# A nanobody against a Chryseobacterium HNH nuclease

## The starting design and how it sits

The target is a Chryseobacterium nuclease of the HNH/ENDO VII superfamily with a conserved AHH motif, possibly one domain of a larger protein. The binder is a 115-residue nanobody. All structures and binding effects here come from prediction, with none tested in a laboratory.

Target sequence: MAKEFEQAHHLIPIELITNQKVGEFIRKAINGGFEFNGKINAKWLKQFSSKFEHLKDGVHASHPQYTNRVVDFIENTVKTELGKSLSQVSKQEAKEVLEIVSQSLDEIITVNKNMKINDIIF

Starting nanobody: QVQLVESGGGLVQAGGSLRLSCAASGFTFPPILEYWYRQAPGKEREWVAAINTINGRIEYADSVKGRFTISRDNAKNTVYLQMNSLKPEDTAVYYCYVHQRGGYWGQGTQVTVSA

Here is the predicted structure of the unmutated complex.
């Protein structure tokens, strides 16, 4: 049962819900229907993988480079997709942007599976 | 439909140079991220260089830093890898990876560096 050692991890880290730059945007997206704890924001990883060991408690900032890049990636995605500031988007737009972000992070991590999470450039 | 066309590979002597190109078409918007990877026979695919087209960030693997340069021509929607001071250990199939909402891989181009 190889999968019994894997756990679902947040692609957009849970600590960002209260982040000063993107927290309000993420809460808006959740209110618009973004499934923060759903499959779209989950990645299954082995519990012993050092790549995501810092996500064990969900609120630790043990991967500050990854988390900071996710903040930048959200801001950049709003800019490229909508041409707006974070505060100017609707709940539905915020939901759609976070879906794009989660799907993008899933692919980026997959293509860089042999790198530590903080080393992945995006 | 999205297409990536890689070119510029070939056979070169150690110390020589090659310029790889990855021409992208079929995207509505410019790609957000562009990576170069390489894979030598019997080895895992390894990351070589990255460019983030939004913020201009460029990074290189330590093994190629100072010898390789990633760049982009926005008008042609083409990313380049200038490879100077080539070594036999640079022999590999080189792949471009382009990210725009989803990821796309090129077909790969062979680089062979002879002693």
């Amino acid at each position: 049962m190889a999968k019994e050692f894997e756990q679902a991890h947040h692609l957009i880290p849970i600590e960002l819900i209260t982040n000063q730059k993107v927290g309000e945007f993420i809460r808006k997206a959740i209110n618009g229907g973004f499934e923060f704890n759903g499959k779209i924001n989950a990645k299954w990883l082995k519990q012993f993988s050092s790549k995501f060991e810092h996500l064990k408690d969900g609120v630790h900032a043990s991967h500050p480079q990854y988390t900071n890049r996710v903040v930048d990636f959200i801001e950049n995605t709003v800019k490229t997709e909508l041409g707006k500031s974070l505060s100017q988007v609707s709940k539905q737009e915020a939901k759609e942007v976070l879906e794009i972000v989660s799907q993008s992070l899933d692919e980026i991590i997959t293509v860089n599976k042999n790198m530590k999470i903080n080393d992945i450039i995006f | 439909q999205v297409q990536l066309v890689e070119s510029g590979g070939g056979l070169v002597q150690a110390g020589g140079s090659l310029r790889l190109s990855c021409a992208a078409s079929g995207f509505t918007f410019p790609p957000i991220l562009e990576y170069w990877y390489r894979q030598a026979p019997g080895k895992e695919r390894e990351w070589v260089a990255a460019i983030n087209t939004i913020n201009g960030r460029i990074e290189y693997a330590d093994s190629v830093k100072g010898r390789f340069t990633i760049s982009r021509d926005n008008a042609k929607n083409t990313v380049y890898l200038q490879m100077n001071s080539l070594k036999p250990e640079d022999t590999a199939v080189y792949y471009c990876y382009v990210h725009q909402r989803g990821g796309y891989w090129g077909q790969g181009t062979q680089v062979t560096v002879s002693a």

Numbering is sequential along each chain, with no antibody scheme applied. The nanobody's CDR3 lies against the target helix bearing Ser104, Glu107 and Val111. CDR1, CDR2 and the framework cover the target's tail, around Met115, Ile121 and Phe122, while CDR2 also reaches target Asn76 and Thr80.

Each step makes replacements in the template, the best nanobody so far.

## The target's tail and adjoining helix

Step 1 is Y35F. In CDR1, Tyr35 packs against target Ile121 and hydrogen-bonds to its backbone. The model says the replacement greatly weakens the interface. No reliable pose emerges, probably because phenylalanine lacks the hydroxyl that anchors the ring to the tail.

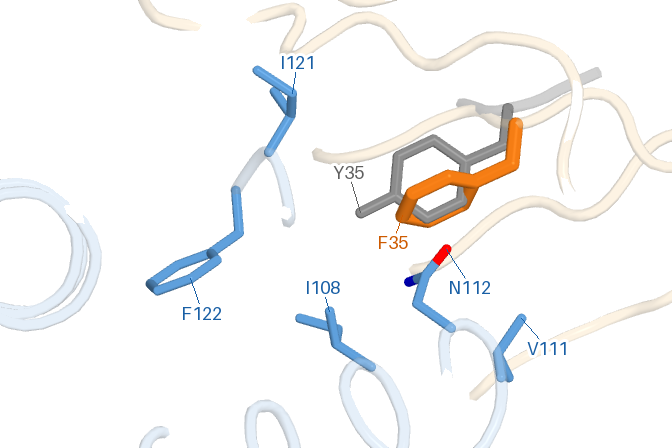
Y35F near target Val111, Asn112 and Ile121, with the old side chain gray, the new one orange and target residues blue. In every panel, a dashed line is a polar contact in that particular model; the discussion ignores those that don't recur across predictions.

Step 2, Y97I, changes a CDR3 tyrosine that rests on target Val111. The variant's predicted affinity is far lower than the template's. The model cannot place it with confidence, and a short, branched isoleucine may cover the valine less well than a flat ring.

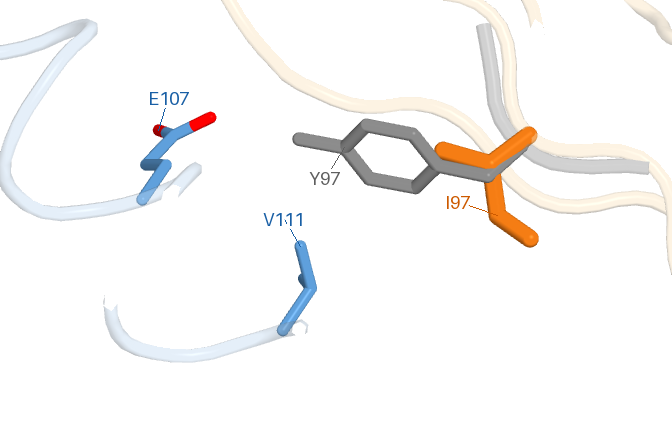
Y97I, laid onto the earlier design's pose, with target Glu107 and Val111.

Step 3 pairs Y35R with R57K. Tyr35 holds target Ile121, and CDR2's Arg57 sits near the like-charged target Arg69. Modelled binding seems much weaker than the template's. The pose is uncertain. Losing Tyr35 is a plausible cause, as in step 1, though the lysine's effect cannot be separated.

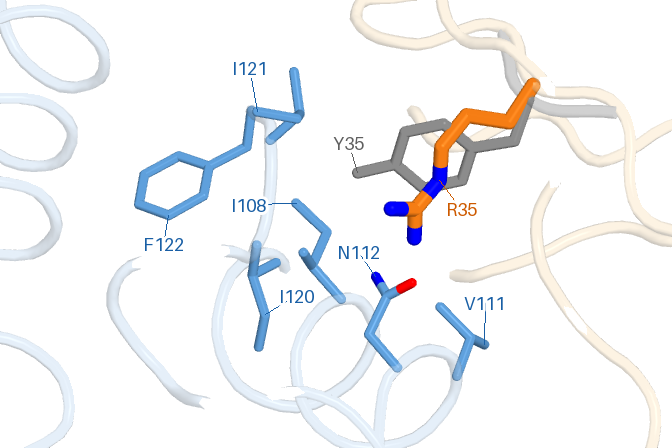
Y35R, laid onto the earlier design's pose, near target Ile120, Ile121 and Phe122.

## The two helical faces

Step 4 combines F29L and I32M in CDR1. Phe29 has no consistent target contact, and Ile32 only grazes target Phe73 and Thr80. We'd expect this variant to bind more strongly, and it becomes the template. Met32 packs against target Phe73 and Asn76, while Leu29 brushes Thr80 and Glu81. Methionine's flexible reach may suit this surface, but neither replacement is tested alone.

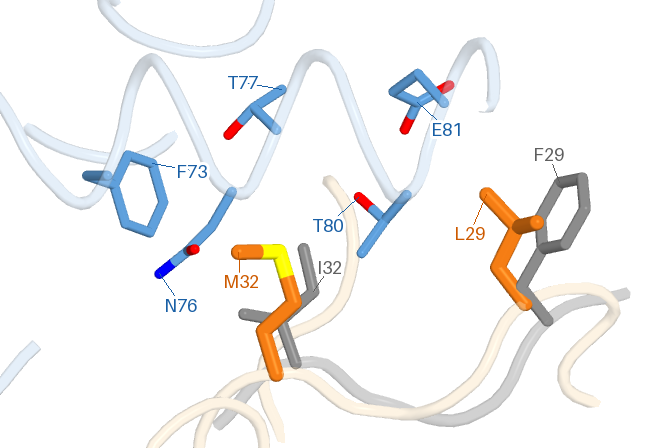
I32M and F29L beside target Phe73, Asn76, Thr80 and Glu81.

Step 5 makes R57L and Y97F, changing the arginine near target Arg69 and the tyrosine on target Val111. The model says the pair weakens the interface. Leu57 makes no lasting contact, and Phe97 meets target Glu107 and Val111. The binder's Met32 gains target Thr80, while His99 loses Glu107. Removing a like charge should help, so the contacts offer no clear explanation.

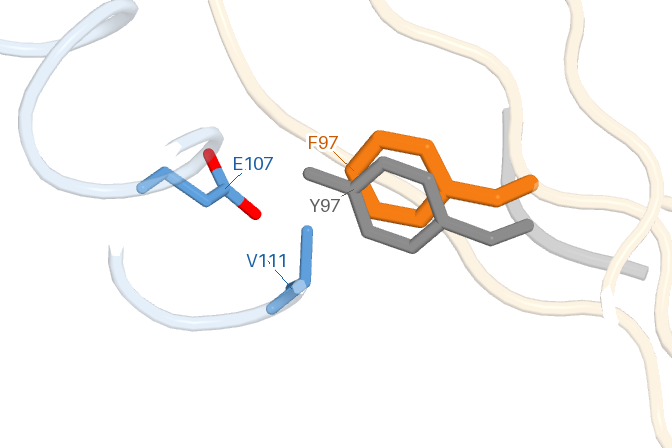
Y97F with target Glu107 and Val111.

Step 6 brings H99Y and R101K to CDR3. His99 hydrogen-bonds to target Ser104 and lies against Glu107 and Ile108. Arg101 forms a salt bridge with target Glu81, and its backbone bonds to Ser104. Predicted affinity falls far below the template's. No dependable pose remains. Tyrosine may be too large here, or lysine may bridge less well.

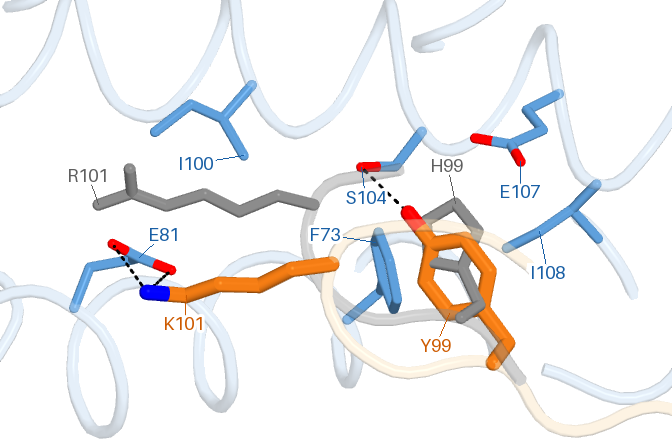
H99Y and R101K among target Glu81, Ser104, Glu107 and Ile108.

Step 7 combines E34D and I54V. Glu34 in CDR1 has no regular target contact, and Ile54 in CDR2 leans on target Asn76. Computed binding seems stronger, so both replacements enter the template. Asp34 stays clear of the target, and Val54 keeps Asn76. The binder's Tyr35 gains packing against target Ile121, while Tyr37 loses its bond to the Val111 backbone. The shorter side chains may let the nanobody settle differently, though their shares are unknown.

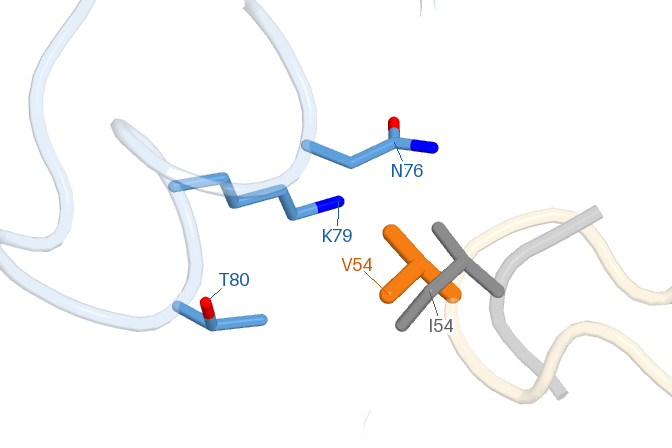
I54V beside target Asn76, Lys79 and Thr80.

## The CDR1 surface

Step 8 is L33F, at a leucine nestled against target Ile108 and Phe122. We'd expect weaker binding than the template's. Phe33 keeps those partners and adds target Phe73, and the binder's Tyr37 picks up Val111. More contact does not help here, perhaps because the ring crowds a space that leucine already fills.

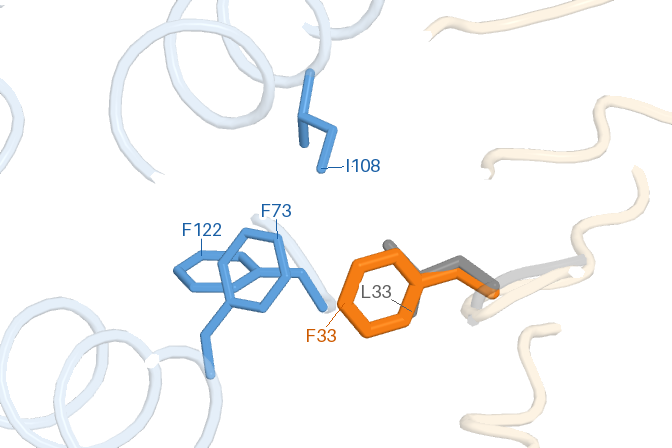
L33F among target Phe73, Ile108 and Phe122.

Step 9, L29S, alters a leucine at the fringe of target Thr80 and Glu81. The model says this weakens the interface. Ser29 just brushes Thr80. So small a contact change explains little, and leucine may instead support the loop's shape.

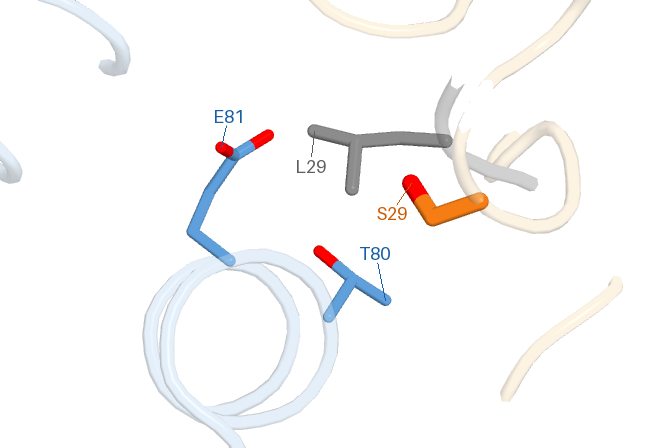
L29S near target Thr80 and Glu81.

Step 10 tries Y35F on the current template, where Tyr35 both bonds to and packs against target Ile121. Predicted affinity is again much lower. Phe35 keeps the packing but loses the hydrogen bond, which points to the hydroxyl as the important feature. The binder's Leu33 also loses target Ile108, and His99 loses Glu107.

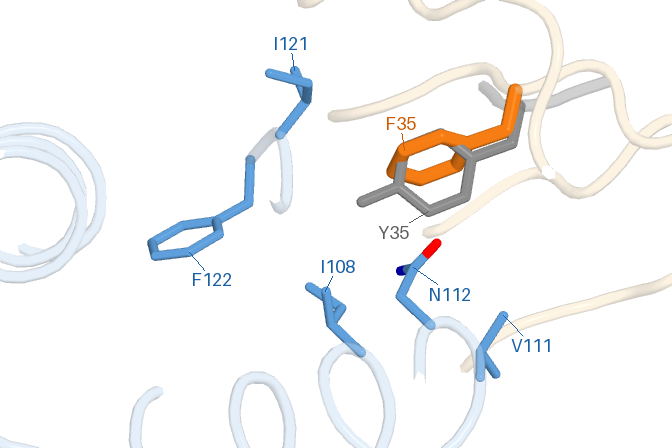
Y35F with target Ile108, Ile121 and Phe122.

## CDR3, CDR2 and the charged surroundings

Step 11 is G102R, at a CDR3 glycine that skims target Glu107. Modelled binding seems stronger, and Arg102 joins the template. It too only skims Glu107, without a salt bridge, so longer-range attraction to the acid is a possible reason.

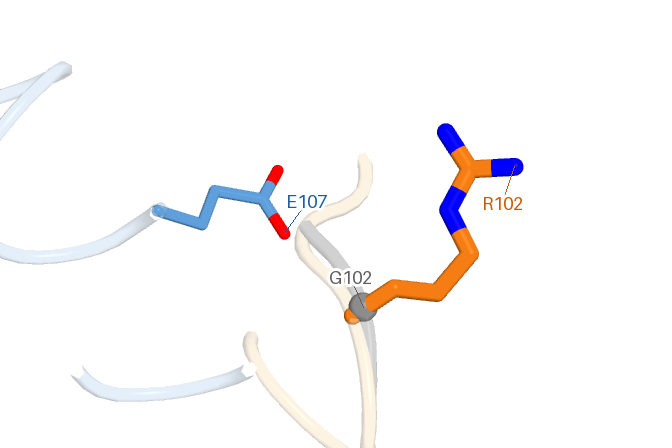
G102R beside target Glu107.

Step 12 pairs R57T with R101D. Arg57 neighbours target Arg69, while Arg101 bridges to target Glu81 and packs against it and Ile100. We'd expect far weaker binding than the template's. Thr57 has no stable contact, and Asp101 keeps only the backbone bond to target Ser104. Trading the salt bridge for an acid near Glu81 is the likely cost, although it is not isolated.

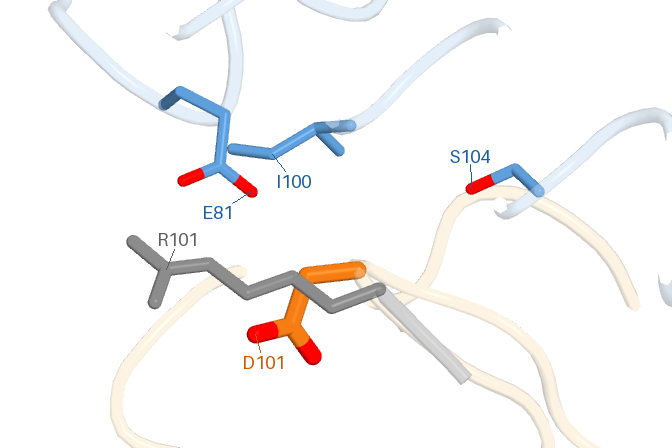
R101D with target Glu81, Ile100 and Ser104.

Step 13 makes N55R and G103A. Asn55 in CDR2 lightly touches target Asn76, and the Gly103 backbone hydrogen-bonds to target Glu107. The model says the pair severely weakens the interface. Yet Arg55 forms a salt bridge with target Asp72, Ala103 keeps the backbone bond, and Tyr37 gains target Val111. These contacts do not explain the drop, but CDR3 may need glycine's backbone freedom.

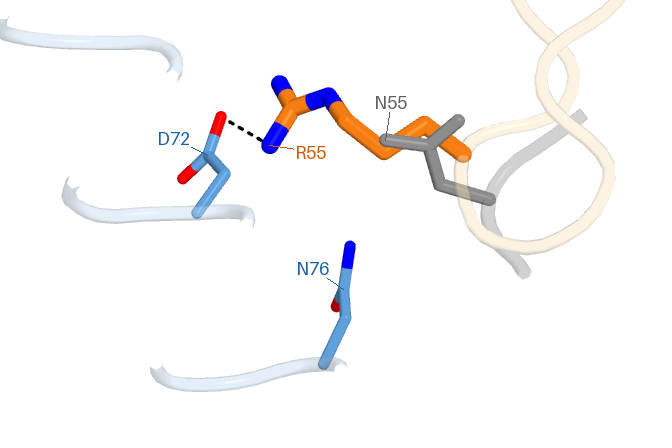
N55R near target Asp72 and Asn76.

Step 14, R102K, swaps the arginine at the edge of target Glu107. Predicted affinity is similar to the template's, and Arg102 stays. Lysine makes the same glancing contact, consistent with either positive charge serving here.

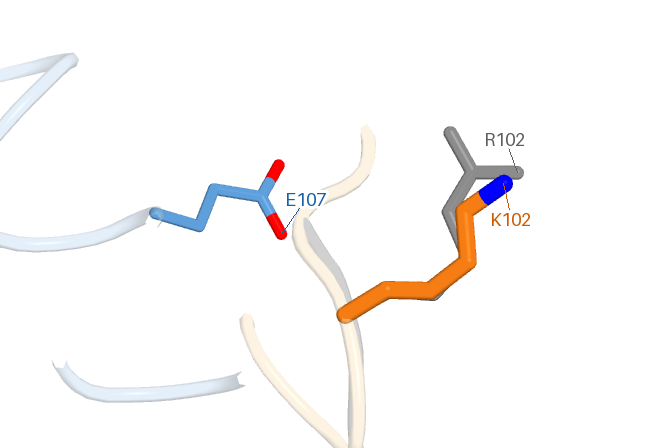
R102K beside target Glu107.

Step 15 combines Y35V and G103R, replacing the residues that hydrogen-bond to target Ile121 and Glu107, respectively. Computed binding seems far weaker than the template's. The model finds no convincing pose. Valine offers neither tyrosine's ring nor its hydroxyl, but either replacement could be responsible.

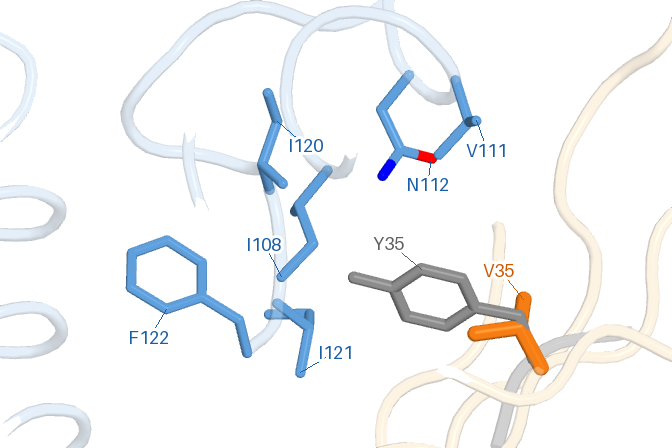
Y35V, laid onto the earlier design's pose, near target Val111, Ile121 and Phe122.

Step 16 is T53V, at a CDR2 threonine with no persistent target contact. We'd expect binding on par with the template's, which is retained. Val53 also stays off the target, probably explaining the tolerance, although the binder's Arg101 loses its packing against target Glu81.

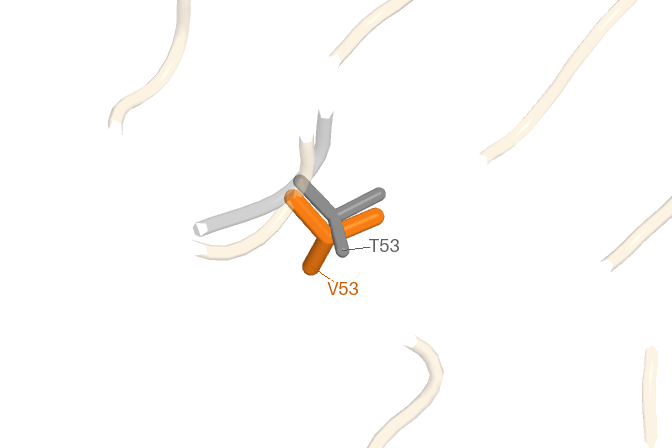
T53V, with no target residue close enough to draw.

Step 17 tests G103R alone, at the glycine whose backbone bonds to target Glu107. The model says it greatly weakens the interface. Arg103 trades that bond for a salt bridge with Glu107 and packs against target Val111, as Tyr37 now does, while Leu33 loses target Ile108. Together with the alanine variant, this suggests that a side chain here disturbs how CDR3 sits.

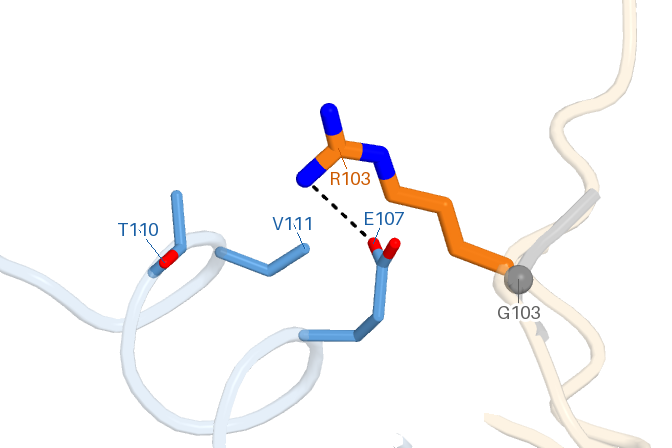
G103R among target Glu107, Thr110 and Val111.

## What this target wants

The best design comes from step 11 and carries F29L, I32M, E34D, I54V and G102R. It has a confidently modelled interface and is predicted to bind far better than the start.

Final nanobody: QVQLVESGGGLVQAGGSLRLSCAASGFTLPPMLDYWYRQAPGKEREWVAAINTVNGRIEYADSVKGRFTISRDNAKNTVYLQMNSLKPEDTAVYYCYVHQRRGYWGQGTQVTVSA

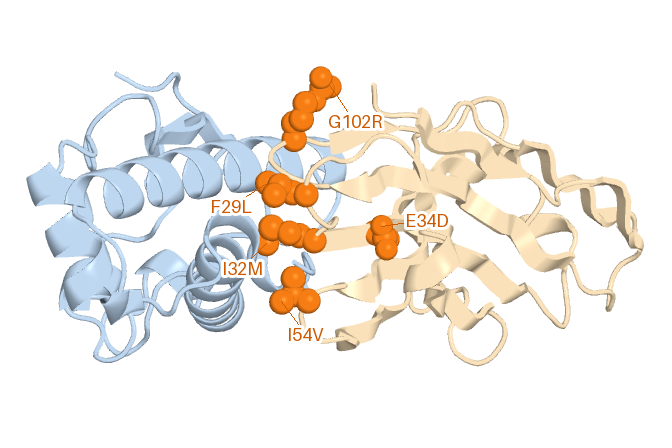
The final complex, with the target pale blue, the binder pale orange and side chains that differ from the start as orange spheres.

At the target's tail, the predictions favor a binder with Tyr35, its hydroxyl bonded to the Ile121 backbone, and leucine at position 33 against target Ile108 and Phe122. Framework residues Tyr37, Glu44, Arg45 and Trp47 add support, though they were never varied.

Along the helices, they favor an aromatic Tyr97 on target Val111, glycine at binder position 103, and arginine or lysine at 102 near target Glu107. Position 29 prefers leucine to serine. Paired replacements give less direct support for His99 at target Ser104, Arg101 at target Glu81, and a flexible, nonpolar Met32 across target Phe73 to Thr80.

The predictions argue against losing the Tyr35 hydroxyl, enlarging Leu33 to a ring, adding a side chain at 103, or probably placing an acid at 101. Extra packing or a new salt bridge does not by itself improve predicted binding to this target.